The target was an HTH cro/C1-type domain-containing protein from Xanthomonadaceae.

Target sequence: MHWYERVAASLRDRSVSNAEVGRRMTPQVTGQAITLKLQGKRPVTVDELKVFAACAGLTVAEALGDDVIVELQDEKDLVELYRLLSDEQKRAFMEMLKATTGGPR

Starting binder sequence: SDEEGEEYILRVLSKLSRKARRTLIRALIIFIKYLKEAKASKNPEEKEAKREELREILEELNEQQPDAPIDIEIFIYYFDKYA

A model of the two together, with the target as the first chain:
Amino acid sequence: MHWYERVAASLRDRSVSNAEVGRRMTPQVTGQAITLKLQGKRPVTVDELKVFAACAGLTVAEALGDDVIVELQDEKDLVELYRLLSDEQKRAFMEMLKATTGGPR
Amino acid sequence: SDEEGEEYILRVLSKLSRKARRTLIRALIIFIKYLKEAKASKNPEEKEAKREELREILEELNEQQPDAPIDIEIFIYYFDKYA
């Protein structure tokens, strides 16, 4: 299922019109332009995707319906947690990672 | 350096299949959280509880992805060593 199909379904469920979505864009776009984007007939920027998701009551990850976005956020979360570790804990983490993956020294 | 460690982490993850990467990232996130909490605790009973919670969650992850299981005993060994 494509992201624009999920967004369109959620907008319908929430009774949010394409014209309303268009008014929330920057710069504003017509409801017809929104219709074409939700049919997959026109490209969508990241900023526009954020607006679509917000209007649909979804996170960007939910709109994409997508293991890929969840995986990228999980990687970011992992790196951020690693940065907060003490030097000893960083060494412990790296020893464990190498042991479990059989990675190179 | 922190940048070298982060680069290594991301490089190792990029070499794994999608399922293995997903399982391992989740296991590593949980490991860090439980290690940090156990290290901060002064109560041996709390440390043991965190150890057993970690094991249970890792077992659940393996059940969800039986094609790409992690070696839980490696995680527990390093938890015991450093918590």

Every structure and binding outcome here was computed from a modeled interface, and none was measured.

## Variant 1: Leu10Ile

Leu10, in the binder's first helix, rested against the target's Val79. The predicted interaction between the target and the Leu10Ile variant suffered, so the starting design stayed on as the parent. No reliable bound structure emerged. Isoleucine branches closer to the backbone than leucine, which may have made it an awkward fit.

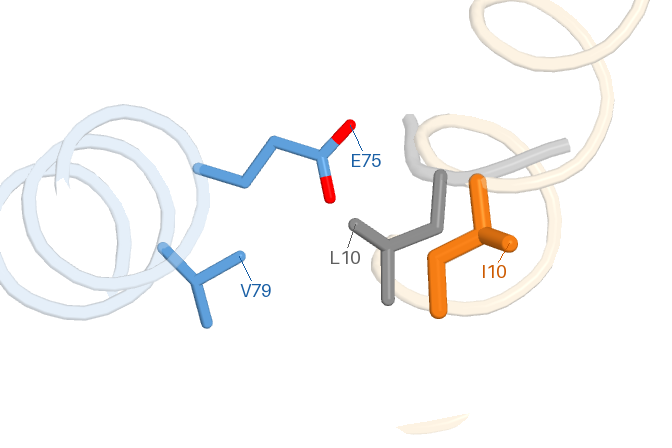
Leu10Ile overlaid on the parent's pose near the target's Glu75 and Val79, with the old side chain gray, the new one orange and target residues blue. Here and below, any dashes link polar atoms that lie close in one sampled model; the text goes by what most predictions agree on, which may be fewer bonds.

## Variant 2: Tyr8Met + Ile9Val

In the same helix, Tyr8 lay against the target's Met94, Leu97 and Lys98 and hydrogen-bonded to the backbone of its Pro104. Binder Ile9 nestled among the target's Tyr82, Phe93, Met94 and Leu97. The model said Tyr8Met + Ile9Val weakened the interface, and the pair was dropped. The binding mode became uncertain. Smaller side chains may have underfilled this hydrophobic patch, though neither substitution could be blamed individually.

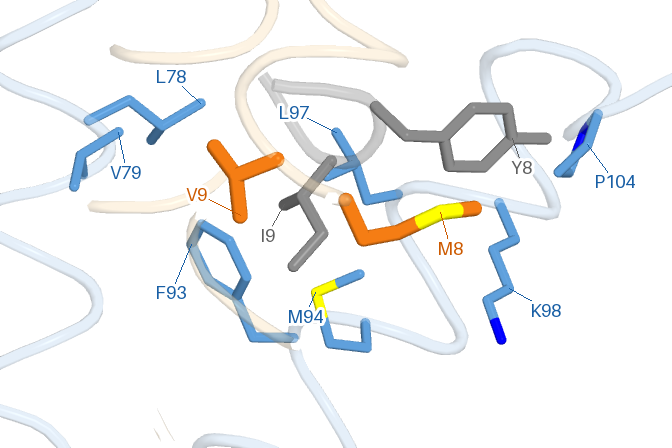
Tyr8Met + Ile9Val beside the target's Phe93, Met94, Leu97 and Pro104.

## Variant 3: Ile9Tyr + Leu28Gln

Ile9 shared the target's Phe93 with binder Leu28, which also reached the target's Leu78 from the second helix. Once Ile9Tyr + Leu28Gln was introduced, the design became a far weaker binder in the prediction and was discarded. It could not be docked convincingly. A bulky ring and a polar amide plausibly both sat poorly on this oily surface.

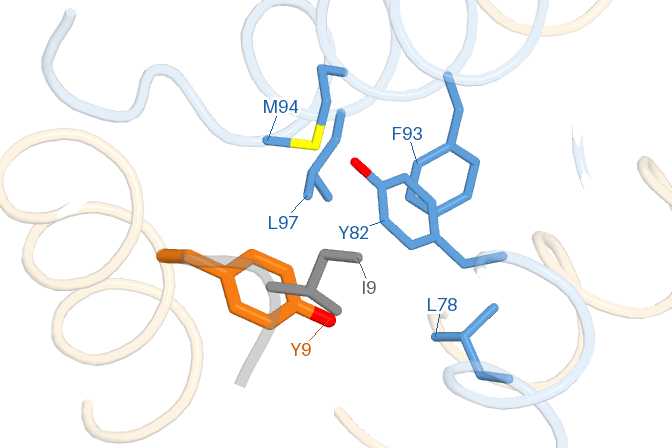
Ile9Tyr overlaid on the parent's pose among the target's Leu78, Tyr82, Phe93 and Leu97.

## Variant 4: Tyr8Glu + Ile32Phe

This variant replaced both Tyr8, with its contacts around the target's Met94 and Lys98, and Ile32, which met the target's Leu81, Leu85 and Phe93. The binder's predicted affinity held steady, and the parent was kept.

Glu8 gave up the target's Leu97 and Pro104 but formed a salt bridge with its Lys98. Phe32 retained isoleucine's partners and added the target's Met96. Gains and losses may simply have canceled.

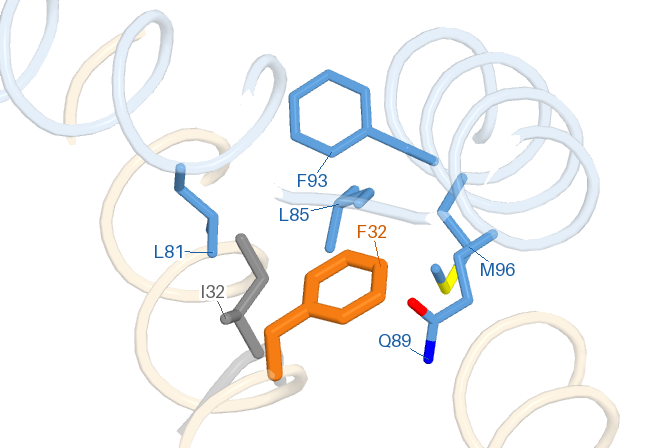
Ile32Phe near the target's Leu81, Leu85, Phe93 and Met96, with the parent overlaid on the variant's pose.

## Variant 5: Arg22Lys

Arg22, in the binder's second helix, formed a salt bridge with Asp67 in a target loop. Arg22Lys was likely a wash for binding and was not adopted. Lysine lost the bridge and only grazed the target's Glu71, suggesting that the original pairing had contributed little.

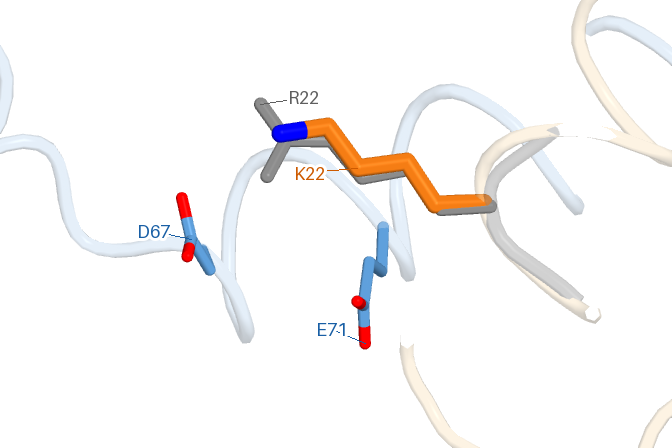
Arg22Lys beside the target's Asp67 and Glu71.

## Variant 6: Arg21Met + Ile25Thr

Binder Arg21 made salt bridges with the target's Glu71 and Glu75, while Ile25, a helical turn away, leaned on the target's Asp74 and Glu75. Arg21Met + Ile25Thr was computed to reduce affinity, leaving the parent in place. No trustworthy pose was found. Losing a complementary charge, losing nonpolar bulk, or both could have been responsible.

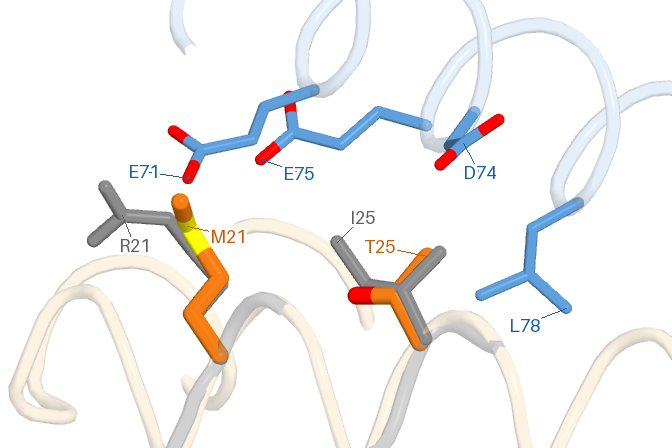
Arg21Met + Ile25Thr overlaid on the parent's pose near the target's Glu71, Asp74, Glu75 and Leu78.

## Variant 7: Leu28Ile + Ile74Val

Binder Leu28 contacted the target's Leu78 and Phe93, and Ile74, in the binder's fourth helix, contacted the target's Ala99 and Thr100. The modeled interaction suffered with Leu28Ile + Ile74Val, and neither was retained. The complex was too uncertain to interpret. Both substitutions preserved hydrophobicity, hinting that shape mattered at one or both sites.

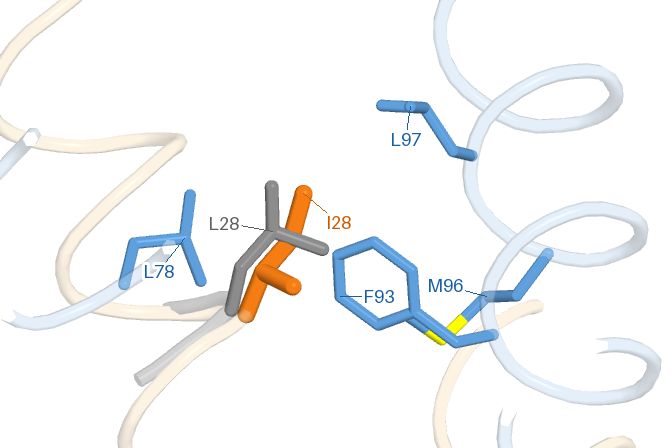
Leu28Ile overlaid on the parent's pose beside the target's Leu78, Phe93, Met96 and Leu97.

## Variant 8: Ile74Phe

Here Ile74, lying against the target's Ala99 and Thr100, was changed alone. The model said Ile74Phe weakened the interface, so isoleucine stayed. The variant had no well-defined binding mode. A rigid aromatic ring may have been hard to accommodate so close to the target's helix.

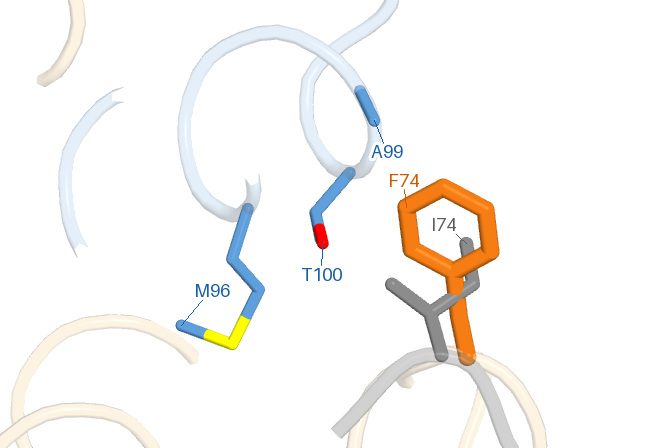
Ile74Phe near the target's Met96, Ala99 and Thr100.

## Variant 9: Leu13Phe + Lys33Phe

Leu13, in the binder's first helix, only brushed the target's Glu75 and Leu78. Lys33, in the second, lay along the target's Leu81. With Leu13Phe + Lys33Phe, the design became a weaker predicted binder and was set aside. Its placement was unresolved, so contacts offered no explanation, although crowding by either ring was possible.

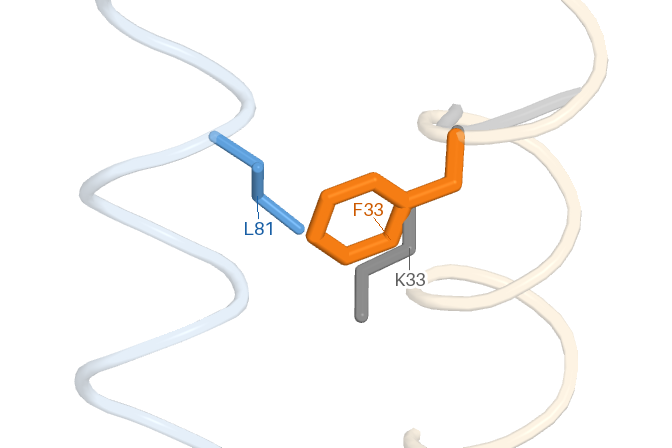
Lys33Phe overlaid on the parent's pose next to the target's Leu81.

## Variant 10: Tyr8Gln + Ile25Tyr

Binder Tyr8 covered the target's Met94, Leu97, Lys98 and Pro104, and binder Ile25 adjoined the target's Asp74 and Glu75. Under Tyr8Gln + Ile25Tyr, computed affinity fell, and the parent stood. No dependable structure resulted. Since a polar residue at position 8 had been tolerated in variant 4, the large ring at 25 was a reasonable suspect, though not an isolated one.

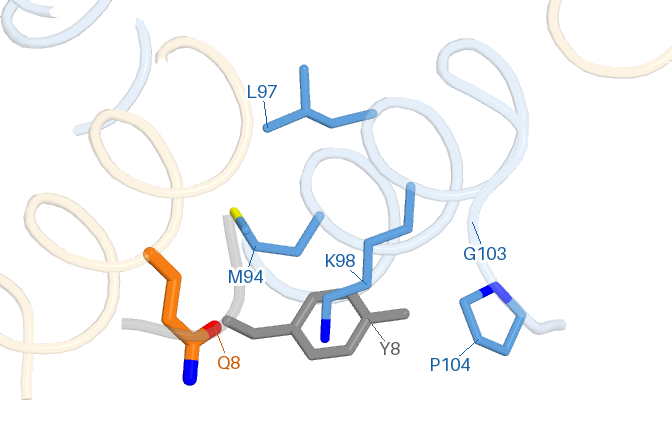
Tyr8Gln beside the target's Met94, Leu97, Lys98 and Pro104.

## Variant 11: Lys36Leu

Lys36, farther along the binder's second helix, made only glancing contact with the target's Leu84 and Gln89. Lys36Leu was likely an improvement in binding, and it became the new parent.

Leu36 settled against the target's Leu85, where a nonpolar side chain presumably fitted better than a charged one. Binder Ile9, Leu13 and Ile29 picked up the target's Leu78, Glu75 and Leu72, respectively. Meanwhile, binder Arg18 lost its salt bridges and Arg21 lost one to the target's Glu71, suggesting that packing outweighed those charge pairs.

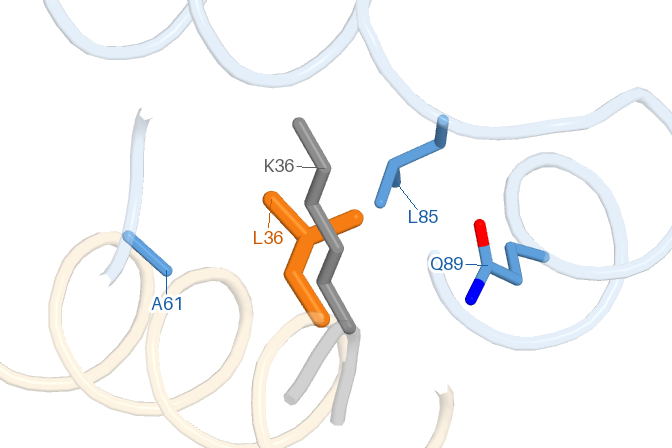
Lys36Leu near the target's Ala61, Leu85 and Gln89, with the earlier binder overlaid on the variant's pose.

## Variant 12: Glu37Arg

The binder's neighboring Glu37 touched the target's Ala61. Glu37Arg was affinity-neutral in the model, so the parent did not change.

Arg37 formed a salt bridge with the target's Asp66 and hydrogen bonds to the backbone of its Gly65 and Asp66. Positive charge suited this acidic loop, but the cost of stripping water from the charges may have offset the benefit. Binder Asp2 also stopped packing against the target's Lys90.

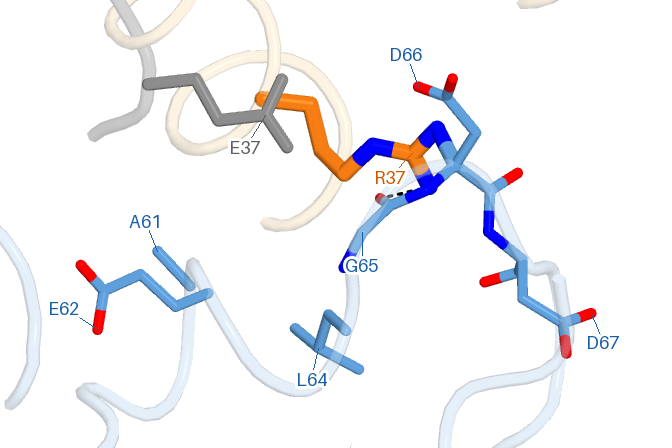
Glu37Arg beside the target's Ala61, Gly65, Asp66 and Asp67.

## Variant 13: Ile9Val + Leu13Arg

Binder Ile9 now touched the target's Leu78 as well as its Tyr82, Phe93, Met94 and Leu97, while binder Leu13 rested on the target's Glu75. The predicted interaction suffered badly with Ile9Val + Leu13Arg, which was rejected. The model could not settle on a complex. Valine may have left a cavity, or arginine may have brought charge too near the hydrophobic patch.

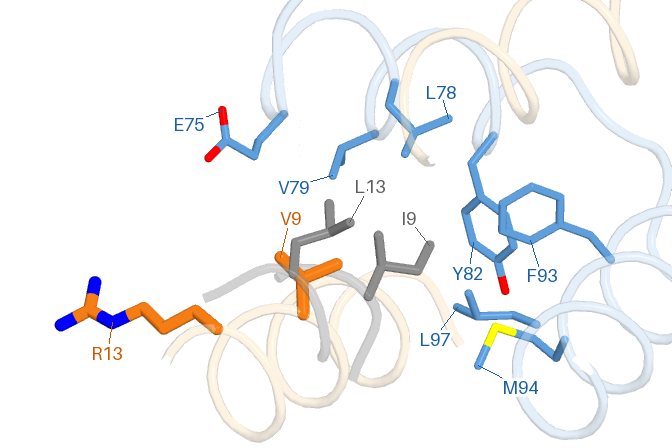
Ile9Val + Leu13Arg overlaid on the parent's pose near the target's Glu75, Leu78, Tyr82 and Phe93.

## Variant 14: Lys33Gln

In this parent, Lys33 just skimmed the target's Gly65. The model said Lys33Gln left the interface about as strong as before, and the parent was retained.

Gln33 lay against the target's Leu81. Salt bridges rearranged around the target's Glu71, Asp74 and Glu75, while binder Ile9 and Leu13 lost some packing, apparently an even trade.

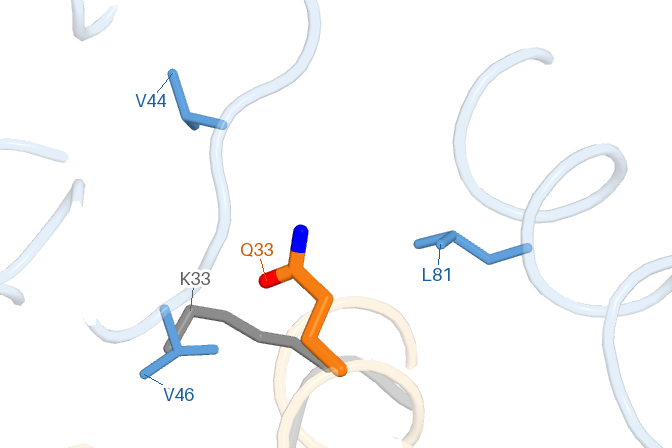
Lys33Gln near the target's Val44, Val46 and Leu81, with the parent overlaid on the variant's pose.

## Variant 15: Ile25Asn

Binder Ile25 still sat against the target's Asp74 and Glu75. Once Ile25Asn was introduced, the design was expected to bind more weakly, and it went no further.

Asn25 hydrogen-bonded to the backbone of the target's Asp74 and touched its Leu78, but lost its Glu75. The new bond apparently did not repay the loss of a nonpolar side chain, consistent with the earlier variants carrying threonine or tyrosine here.

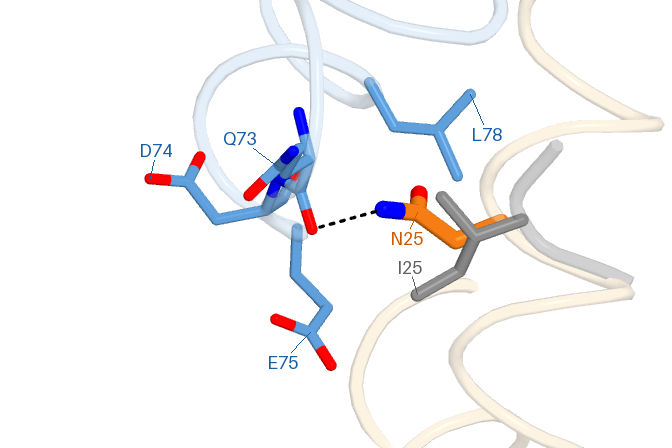
Ile25Asn among the target's Gln73, Asp74, Glu75 and Leu78.

## Variant 16: Ile9Leu + Tyr78Leu

Binder Ile9 occupied the patch around the target's Tyr82 and Phe93, and Tyr78, in the binder's fourth helix, lay across the target's Glu95 and Met96. With Ile9Leu + Tyr78Leu, predicted affinity fell sharply, and the pair was abandoned. No credible arrangement emerged. Leucine may have been unable to replace the tyrosine's broad face, though the change at 9 could also have contributed.

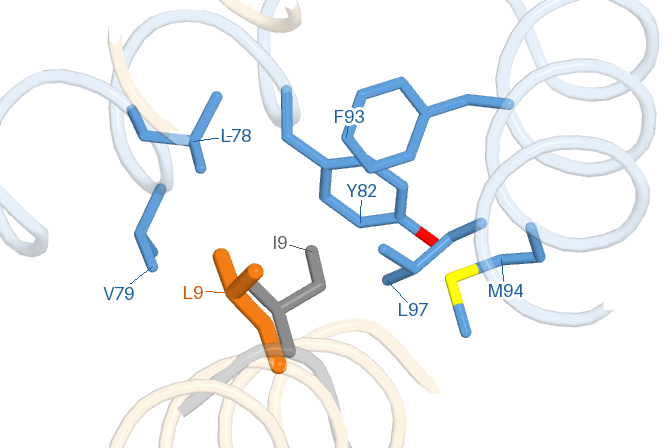
Ile9Leu overlaid on the parent's pose among the target's Leu78, Tyr82, Phe93 and Leu97.

## Variant 17: Lys33Gln + Glu37Arg

This variant combined two earlier substitutions, at binder Lys33, which skimmed the target's Gly65, and Glu37, which touched the target's Ala61. Lys33Gln + Glu37Arg was likely a large improvement in binding. It became the parent, with Lys36Leu still in place.

Gln33 met the target's Val68 and Ile69 and hydrogen-bonded to the latter's backbone. Arg37 formed a salt bridge with the target's Asp66 and bonded to the loop backbone from Gly65 through Asp67. Binder Arg26 and Tyr34 gained contacts with the target's Gln73 and Val68, respectively.

Each substitution alone had been neutral in the same parent, so the gain needed both. Sitting one helical turn apart, they probably held the loop in a way neither could alone.

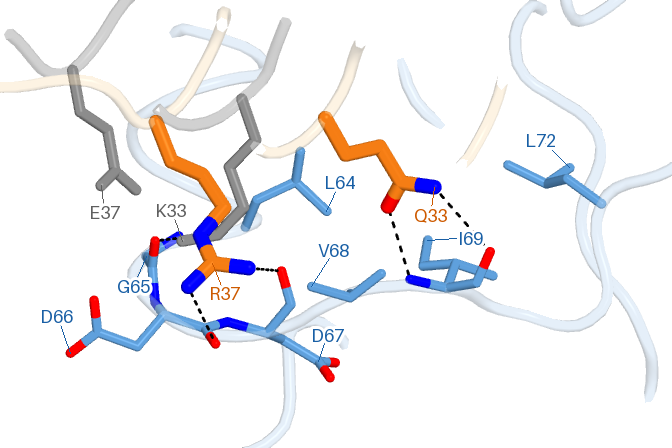
Lys33Gln + Glu37Arg alongside target residues Leu64 through Ile69, and Leu72.

## Variant 18: Ile9Leu + Ile29Thr

Binder Ile9 contacted the target's Tyr82, Phe93, Met94 and Leu97, while binder Ile29 met the target's Leu72, Gln73, Leu78 and Leu81. Ile9Leu + Ile29Thr was predicted to be affinity-neutral and was not carried forward.

Leu9 touched only the target's Leu78 and Leu97. Thr29 kept most of isoleucine's packing and hydrogen-bonded to the backbone of the target's Leu72, perhaps compensating. This tolerance of Leu9 cast suspicion on Tyr78Leu in variant 16, although the parents differed.

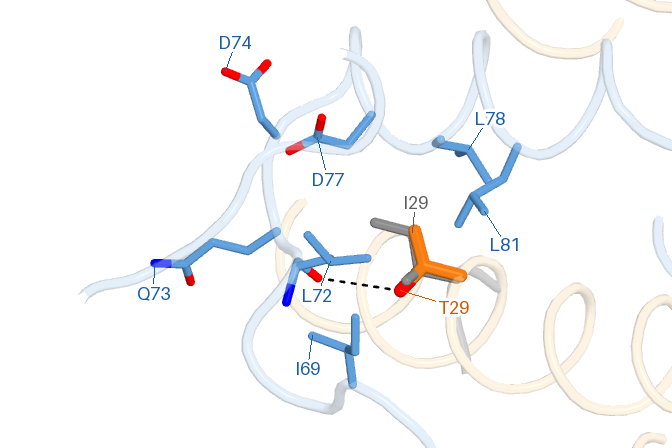
Ile29Thr near the target's Leu72, Gln73, Leu78 and Leu81.

## Variant 19: Lys50Leu

Lys50, in the binder's third helix, formed a salt bridge with the target's Asp66. The modeled interaction suffered greatly with Lys50Leu, so lysine was kept.

Leu50 had no lasting contact with the target. Binder Gln33 also lost its packing on the target's Ile69, and binder Leu28 and Leu35 lost the target's Met96 and Leu85. Lys50 seemed to help Arg37 anchor the loop, with consequences well beyond one salt bridge.

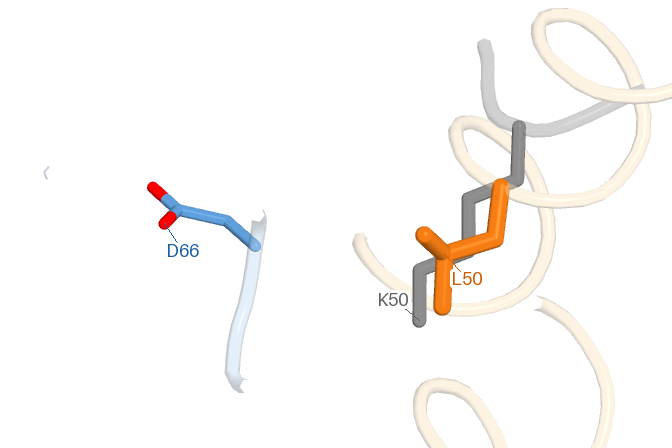
Lys50Leu near the target's Asp66.

## The overall result

The best design was variant 17, carrying Lys33Gln + Lys36Leu + Glu37Arg. It had a confidently modeled interface and was predicted to bind far better than the starting design.

Final binder sequence: SDEEGEEYILRVLSKLSRKARRTLIRALIIFIQYLLRAKASKNPEEKEAKREELREILEELNEQQPDAPIDIEIFIYYFDKYA

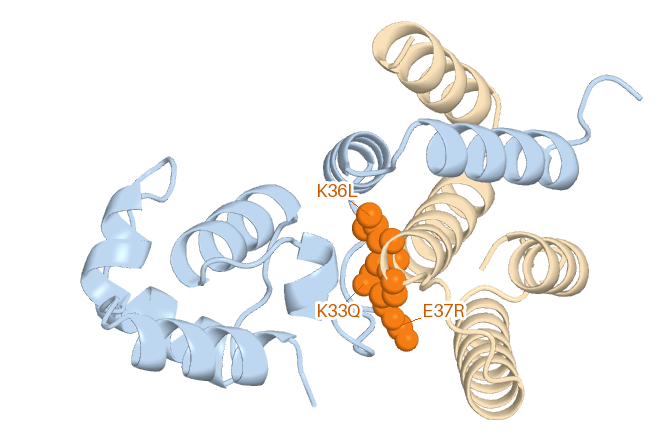
The final complex, with the target pale blue, the binder pale orange and the side chains that differ from the start as orange spheres.

The predictions favored a binder that covered the target's hydrophobic helical surface, around Leu78, Leu81, Leu85, Phe93, Met96 and Leu97. Binder Ile9, Leu28 and Ile32 supplied the core, and leucine at 36 extended it. They also favored keeping binder Leu10, Ile25 and Ile74, and probably Tyr78. Binder positions 8, 22, 29 and 32 allowed some variation, mostly tested in pairs.

At the target's loop from Gly65 to Ile69, the predictions favored polar partners working together: binder Gln33 and Arg37 bonding to the backbone, with Arg37 and Lys50 both pairing with the target's Asp66. Salt bridges from binder positions 18, 21 and 22 appeared dispensable. The changes to avoid were removing the positive charge at 50, making 25 polar, putting a bulky ring at 74 and, on the evidence of paired substitutions, shrinking or enlarging 9 or making 28 polar.